Side-chain chemistry at a minibinder interface with a DUF1795 protein

An exposed strand offers backbone hydrogen bonds to almost any sequence that can lie beside it, but the surface around it mixes greasy, polar and charged groups. A binder must cover that surface while compensating for the water it strips from polar atoms. The target posing this problem is a DUF1795 domain-containing protein from Pantoea, and the binder is a 63-residue miniprotein.

Target sequence: MNNTLLCVEGTLHFNEDVRTQYINIVMFKTGQQITINRSPIAAGRTLAEDISQQINNAEKILNNFKLIEMEEINNGDTFTDSIKVIYTFSPGPGTANRLWQVSYACQISEDKIINFTSVYPDEVSMENEINRLHHCVTNFKMNKI

Starting binder: MIVNVNIVYPASEKDPEKIFEIFERAYEFLKKEMGPNPEQSIILDALIKSAYIREISPIESEQ

Modelled complex:
Amino acid sequence: MNNTLLCVEGTLHFNEDVRTQYINIVMFKTGQQITINRSPIAAGRTLAEDISQQINNAEKILNNFKLIEMEEINNGDTFTDSIKVIYTFSPGPGTANRLWQVSYACQISEDKIINFTSVYPDEVSMENEINRLHHCVTNFKMNKI
Amino acid sequence: MIVNVNIVYPASEKDPEKIFEIFERAYEFLKKEMGPNPEQSIILDALIKSAYIREISPIESEQ
């Protein structure tokens, strides 16, 4: 049963079993945003298998989806595995513009992924700002508990 | 600026459409709190959709 939520000061208790998604959104003065979210991965499933399924789901849900890049990344000892994905899609039906999404899916344990995602309004914006995302991911340090 | 969001819903909810509505309400709340920048709103919607796609993947894998 999962019926609690930790905050900085203590623990909330619910009268029912819940699912919780914790999302951090970091906003820079340049307009770039980095989103951090967490997701499970089934025991025994590789990160590549999980990400392939995520790409298939994205193609079904997102308008005018196009995969641009999928690349395994070596982040030293911090993550068990990391995969960088770049894809584009239209924000809505009938729109001409395309958003560019870069996600780093980083496996932190046998059953948990932390995702770092940025979305850019065009390719030039992505090219100018993607290094900031990359540095945040590669310099990420796990808390000592 | 850093914004931290917890999206909490009953573990018994398995309907992808209802889960989408929950994430969409979080997006509308964040858009209201962050102000009326149309470019940021479009980008924020894309980021919330990315989180939604990750959230439903275990449900669809069970099928």

All structures here are computed, and every statement about binding is a prediction from a modelled interface, not a measurement.

The binder's first strand pairs with the target backbone from R19 to M27. Its second helix runs across target F89, V119 and T117 toward a target helix bearing Q54, N57 and I61. Each candidate is made from the template, meaning the best design so far, and every change is to a binder residue.

Introduced into the starting template, A51G+E55R produces a predicted loss in binding. Binder E55 forms a salt bridge with target R19, whereas arginine keeps only the hydrogen bond to target Q21. Glycine gives up alanine's faint contact with target I23 and N37, and the binder shifts, losing helix contacts with target L99, Q101 and V119. Charge repulsion and a more flexible helix are both plausible causes.

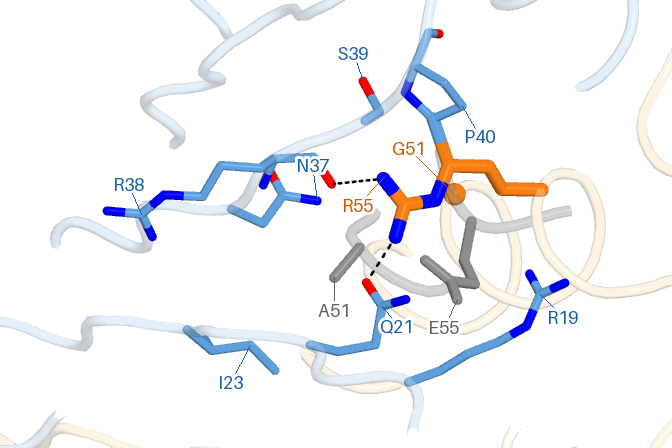
E55R and A51G near target R19, Q21, I23 and N37, with old side chains gray, new ones orange and target residues blue. These views use one predicted model apiece and draw its polar contacts as dashes; the text follows the consensus of the predictions, so the two can differ.

Scoring Y9Q+E60F suggests essentially unchanged binding. Glutamine preserves the backbone pairing and packing with target R19, losing tyrosine's additional hydrogen bond, while binder A11 and E13 gain backbone hydrogen bonds to that arginine, perhaps in compensation. Binder E60 only grazes target N57, and phenylalanine finds no lasting partner.

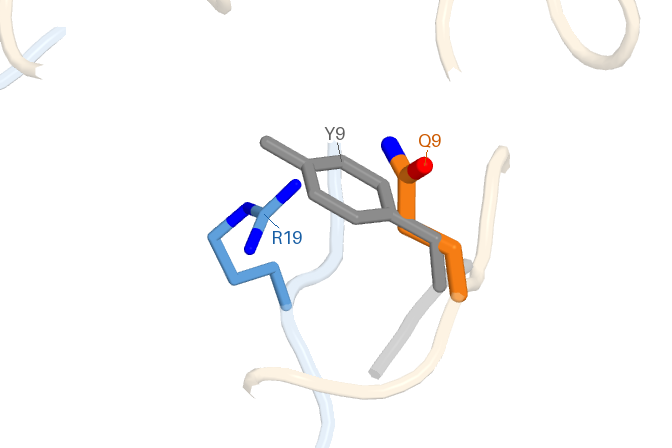
Y9Q beside target R19.

Provided M1F+I56S is present, the binder's hold on the target is expected to loosen. Phenylalanine pairs with and rests against target M27 just as methionine does, and serine loses only a marginal contact with target I61. The contacts do not explain the loss well.

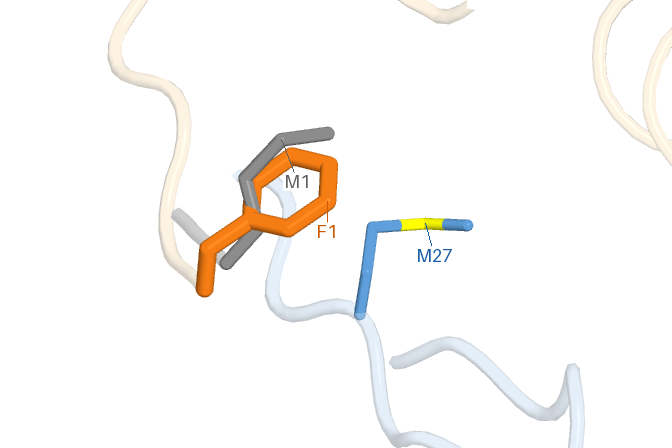
M1F beside target M27.

Predicted binding after M34V+S50Q is on par with that of the template. Valine still reaches target M27. Glutamine gives up serine's hydrogen bond to target Q101, while binder I43 gains packing against target Q33, so that bond appears dispensable in this setting.

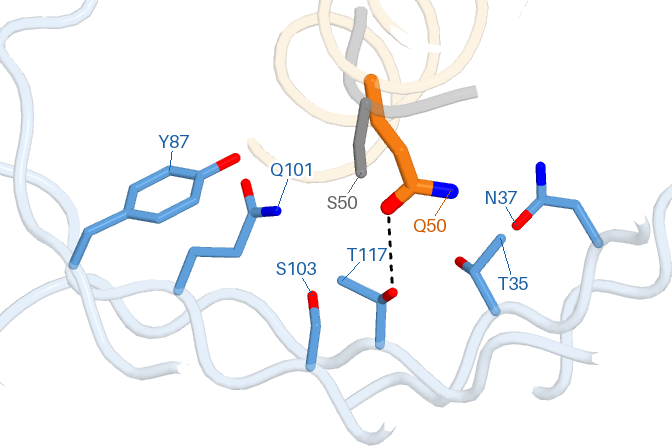
S50Q among target Y87, Q101 and T117.

Bearing I43L+E55D, the binder is predicted to bind with much the same strength. Leucine keeps target V119 and adds Y120, although binder I42 loses contact with target P91. The shorter aspartate retains both the salt bridge to target R19 and the hydrogen bond to target Q21, conserving the local chemistry.

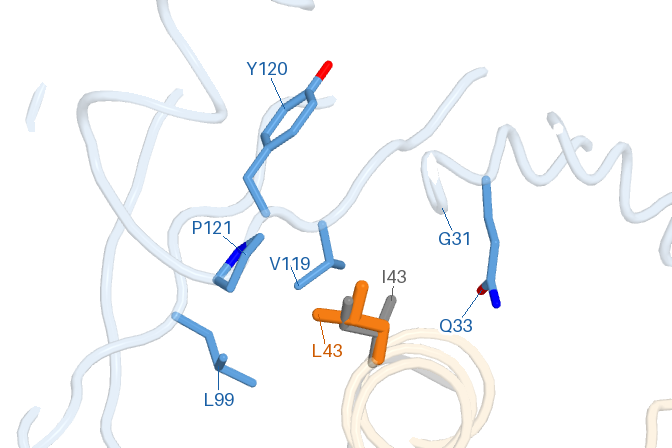
I43L near target V119, Y120 and P121.

Introduced into the template, A11G+L47Q lowers computed binding. Glycine keeps the backbone bond to target D17 but loses alanine's packing against target D17 and V18. Binder L47 lies across target Q33, T35, T117 and V119; glutamine keeps the V119 packing and hydrogen bonds to T35 and the T117 backbone. These bonds may not repay the cost of taking an amide out of water, though the glycine could also be responsible.

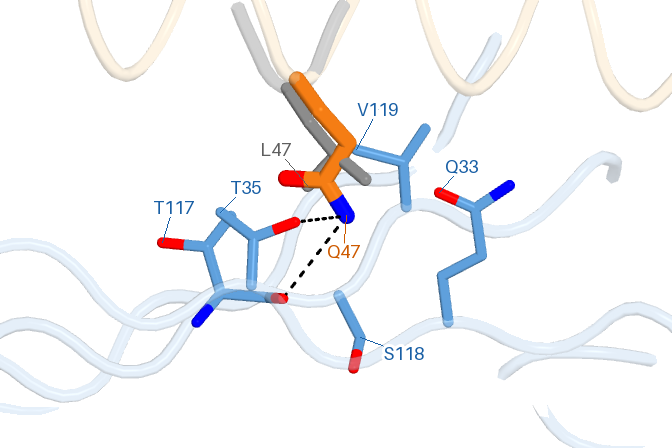
L47Q against target Q33, T35, T117 and V119.

Scoring I53H+S57E suggests binding much like the template's. Yet histidine abandons isoleucine's packing against target N57, A58, I61 and L62, and glutamate trades a hydrogen bond to target N57 for a glancing contact with Q53. Binder L30 and Q40 gain contacts with target I25 and G31, but others disappear, and the contacts do not readily explain the tolerance.

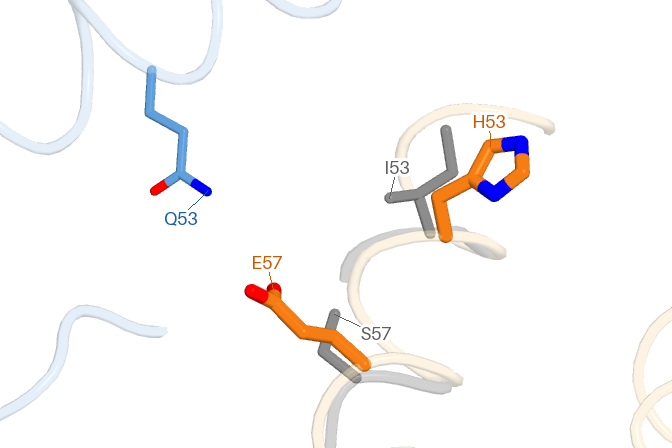
I53H and S57E near target Q53, with the old binder laid onto the new pose.

With N6V+E55Q present, the binder's grip is expected to hold. Valine lies against target L5 and Y22 as asparagine does. Glutamine loses the salt bridge but still packs against target R19, forms a backbone hydrogen bond with it, and keeps the bond to target Q21. A negative charge at binder position 55 thus seems optional.

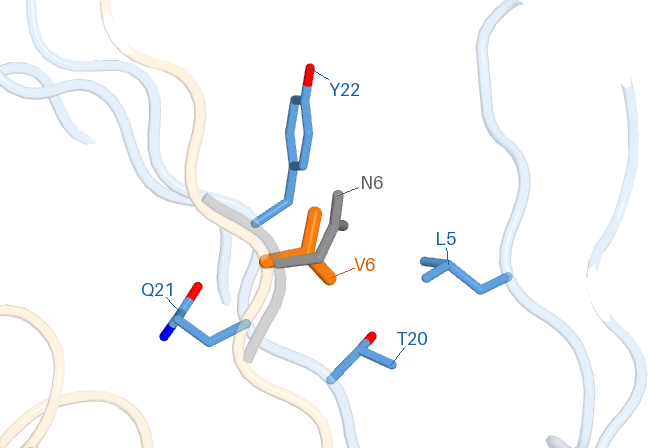
N6V beside target L5 and Y22.

Modelled binding after V5T+I43L is level with the template's. Threonine, branched like valine and similarly suited to a strand, maintains the backbone pairing with target I23. Leucine spreads from target V119 onto Y120 and P121, again without evident benefit.

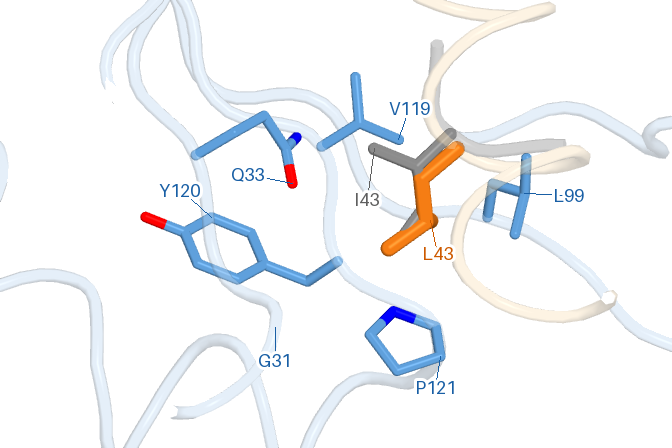
I43L with target L99, V119, Y120 and P121.

Bearing E39K+S61K, the binder has about the same predicted affinity. Binder position 39 loses its packing against target P121, and the lysine at 61 settles against target R45 despite their like charges. Near the end of the chain, flexibility and water may soften that repulsion.

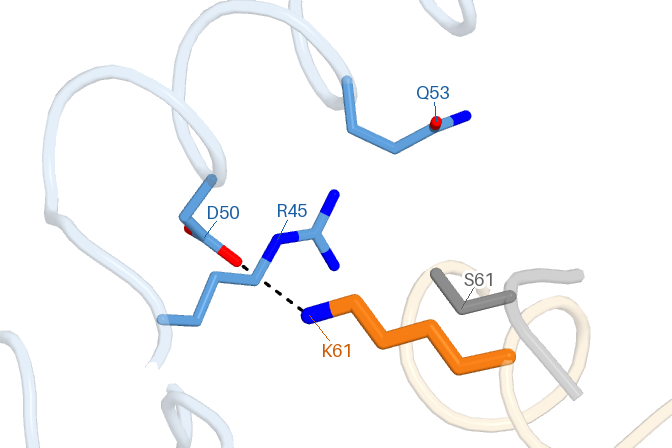
S61K near target R45, D50 and Q53.

Introduced into the template, V5T+N6D produces no net change in predicted binding. The backbone bond to target I23 persists, and aspartate takes over asparagine's contacts with target L5 and Y22. Binder position 6 seems to accept small side chains whether neutral, greasy or acidic.

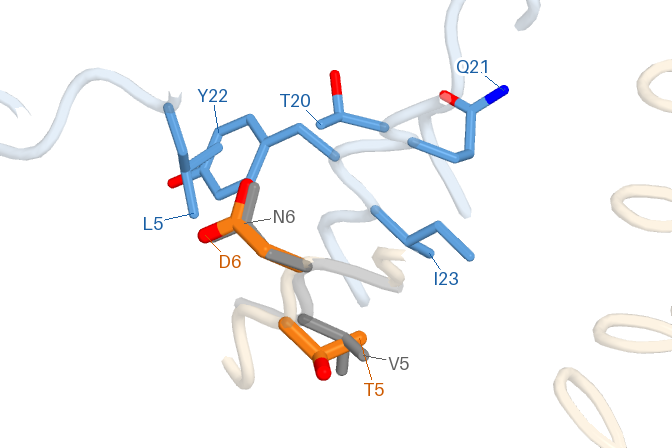
N6D and V5T alongside target L5, Y22 and I23.

Scoring I2W+I7T suggests poorer binding. In the template, binder I2 rests on target V26 and binder I7 pairs with the backbone of target Q21. The candidate cannot be placed reliably on the target, so its contacts are unknown. A bulky ring or the loss of hydrophobic surface might unsettle the strand, but this is conjecture.

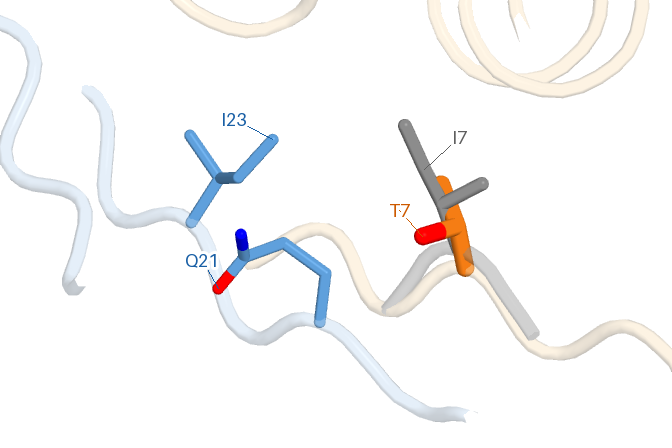
I7T with target Q21 and I23.

Provided V8G+L44V is present, the binder's hold should, by prediction, stay as it is. Glycine loses valine's packing against target F14 and V18, and position 44 loses its slight reach to target I25 and Q33. New packing of binder L30 against target I25, and binder I43 against target P121, may offset this. The starting design is still the template.

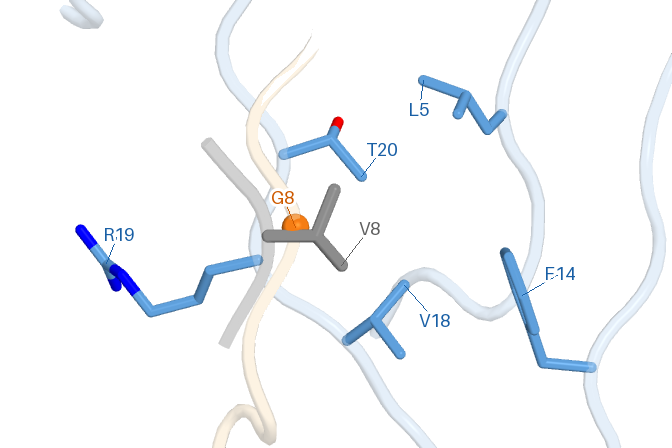
V8G near target F14, V18, R19 and T20.

Predicted binding after A51I+R54Q is far better than that of the template. Where alanine merely brushes target I23 and N37, isoleucine packs against both and against target Q21. The binder's new glutamine keeps arginine's contact with target Q54 and adds hydrogen bonds to target N37 and N115. Binder V5, N6 and L30 also gain packing along the target strand. The likely reading is that isoleucine fills an underused space while glutamine, both donor and acceptor, complements the neighbouring amides. Neither change is tested alone, so they share the credit, and both are carried into the new template.

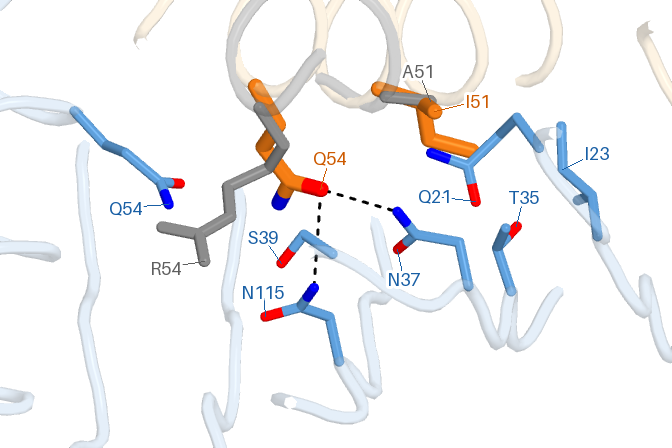
R54Q and A51I among target Q21, I23, N37, Q54 and N115.

Bearing N6Y+P58T, the binder is predicted to bind more strongly than this new template. Tyrosine keeps the contacts with target L5 and Y22, perhaps offering them a broader face, but drops that with T20. Threonine reaches target P40, whereas proline has no stable partner, and binder S57 gains a backbone hydrogen bond to target Q53 and packing against target Q54. Removing proline restores a backbone NH and may let the helix settle. Binder I7 also gains packing with target Q21, while binder E55 loses packing with target R19. The two changes cannot be separated, and both join the template.

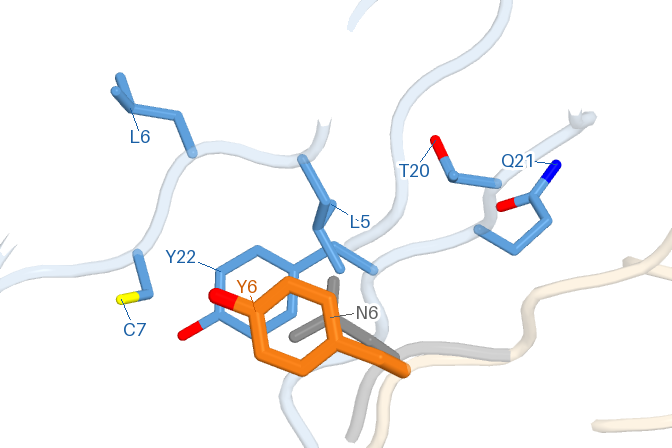
N6Y beside target L5, T20 and Y22.

Introduced into that template, Q40E+I43L leaves computed binding about where it is. Glutamate, like glutamine, only skims target M27, G31 and Q33. Leucine adds target Y120 to the existing V119 and P121 contacts, while binder I7 loses its packing with target Q21. Neither change is kept.

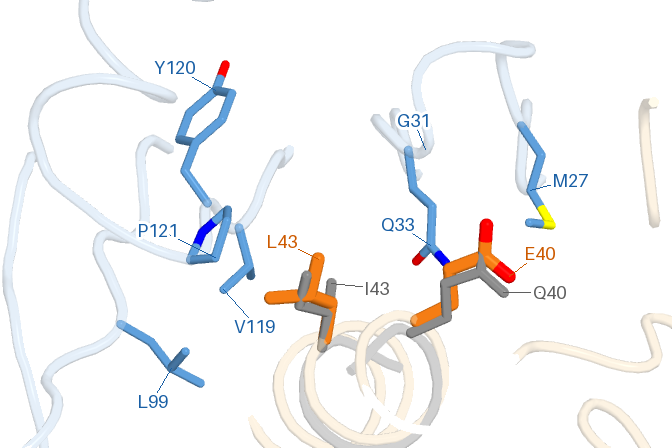
I43L and Q40E near target M27, Q33, V119, Y120 and P121.

Scoring Y9V+I51L suggests weaker binding. Valine retains the backbone pairing with target R19 but no longer packs against it. Leucine still meets target I23 and N37, but exchanges packing against target Q21 for a backbone hydrogen bond, and binder N4, I7 and V8 lose packing with target Y22, Q21 and F14. Either the shorter reach at position 9 or the altered branching at 51 could be the cause, and the template stands.

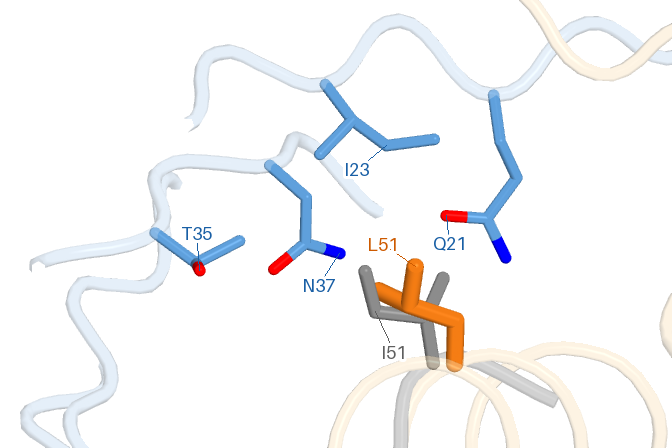
I51L among target Q21, I23, T35 and N37.

The best design overall carries N6Y+A51I+R54Q+P58T. It is predicted to bind far better than the starting binder, and its interface is modelled with confidence.

Final binder: MIVNVYIVYPASEKDPEKIFEIFERAYEFLKKEMGPNPEQSIILDALIKSIYIQEISTIESEQ

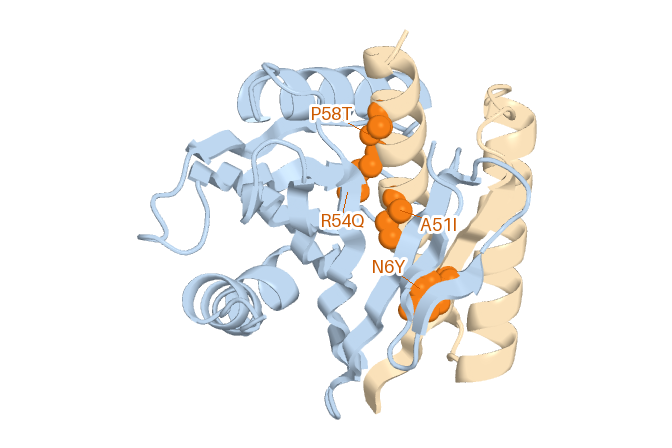
The whole final complex, with the target pale blue, the binder pale orange and the side chains of N6Y, A51I, R54Q and P58T as orange spheres.

The predictions favor a binder that pairs its strand with the target backbone through positions 1, 3, 5, 7 and 9, continuing into the loop at 11, and lays a helix over the adjoining surface. On that helix, the strongest signal is for isoleucine at 51, against target Q21, I23 and N37, together with glutamine at 54, bonded to target N37 and N115. Tyrosine at binder position 6, over target L5 and Y22, is favored jointly with threonine in place of proline at 58. The best design also keeps a hydrophobic leucine at 47 and a side chain at 9 long enough to lie against target R19. Binder position 55 accepts an acid or glutamine, and 43 accepts isoleucine or leucine.

The predictions disfavor glycine at 51 with arginine at 55, a polar residue at 47 with glycine at 11, and leucine at 51 with valine at 9, as well as M1F+I56S and the structurally uncertain I2W+I7T. Each warning applies to a pair, since no change is isolated. Extra contacts alone do not ensure a predicted gain; this target appears to reward a close hydrophobic fit beside well-matched hydrogen bonds, where the binder's helix meets the target's strands.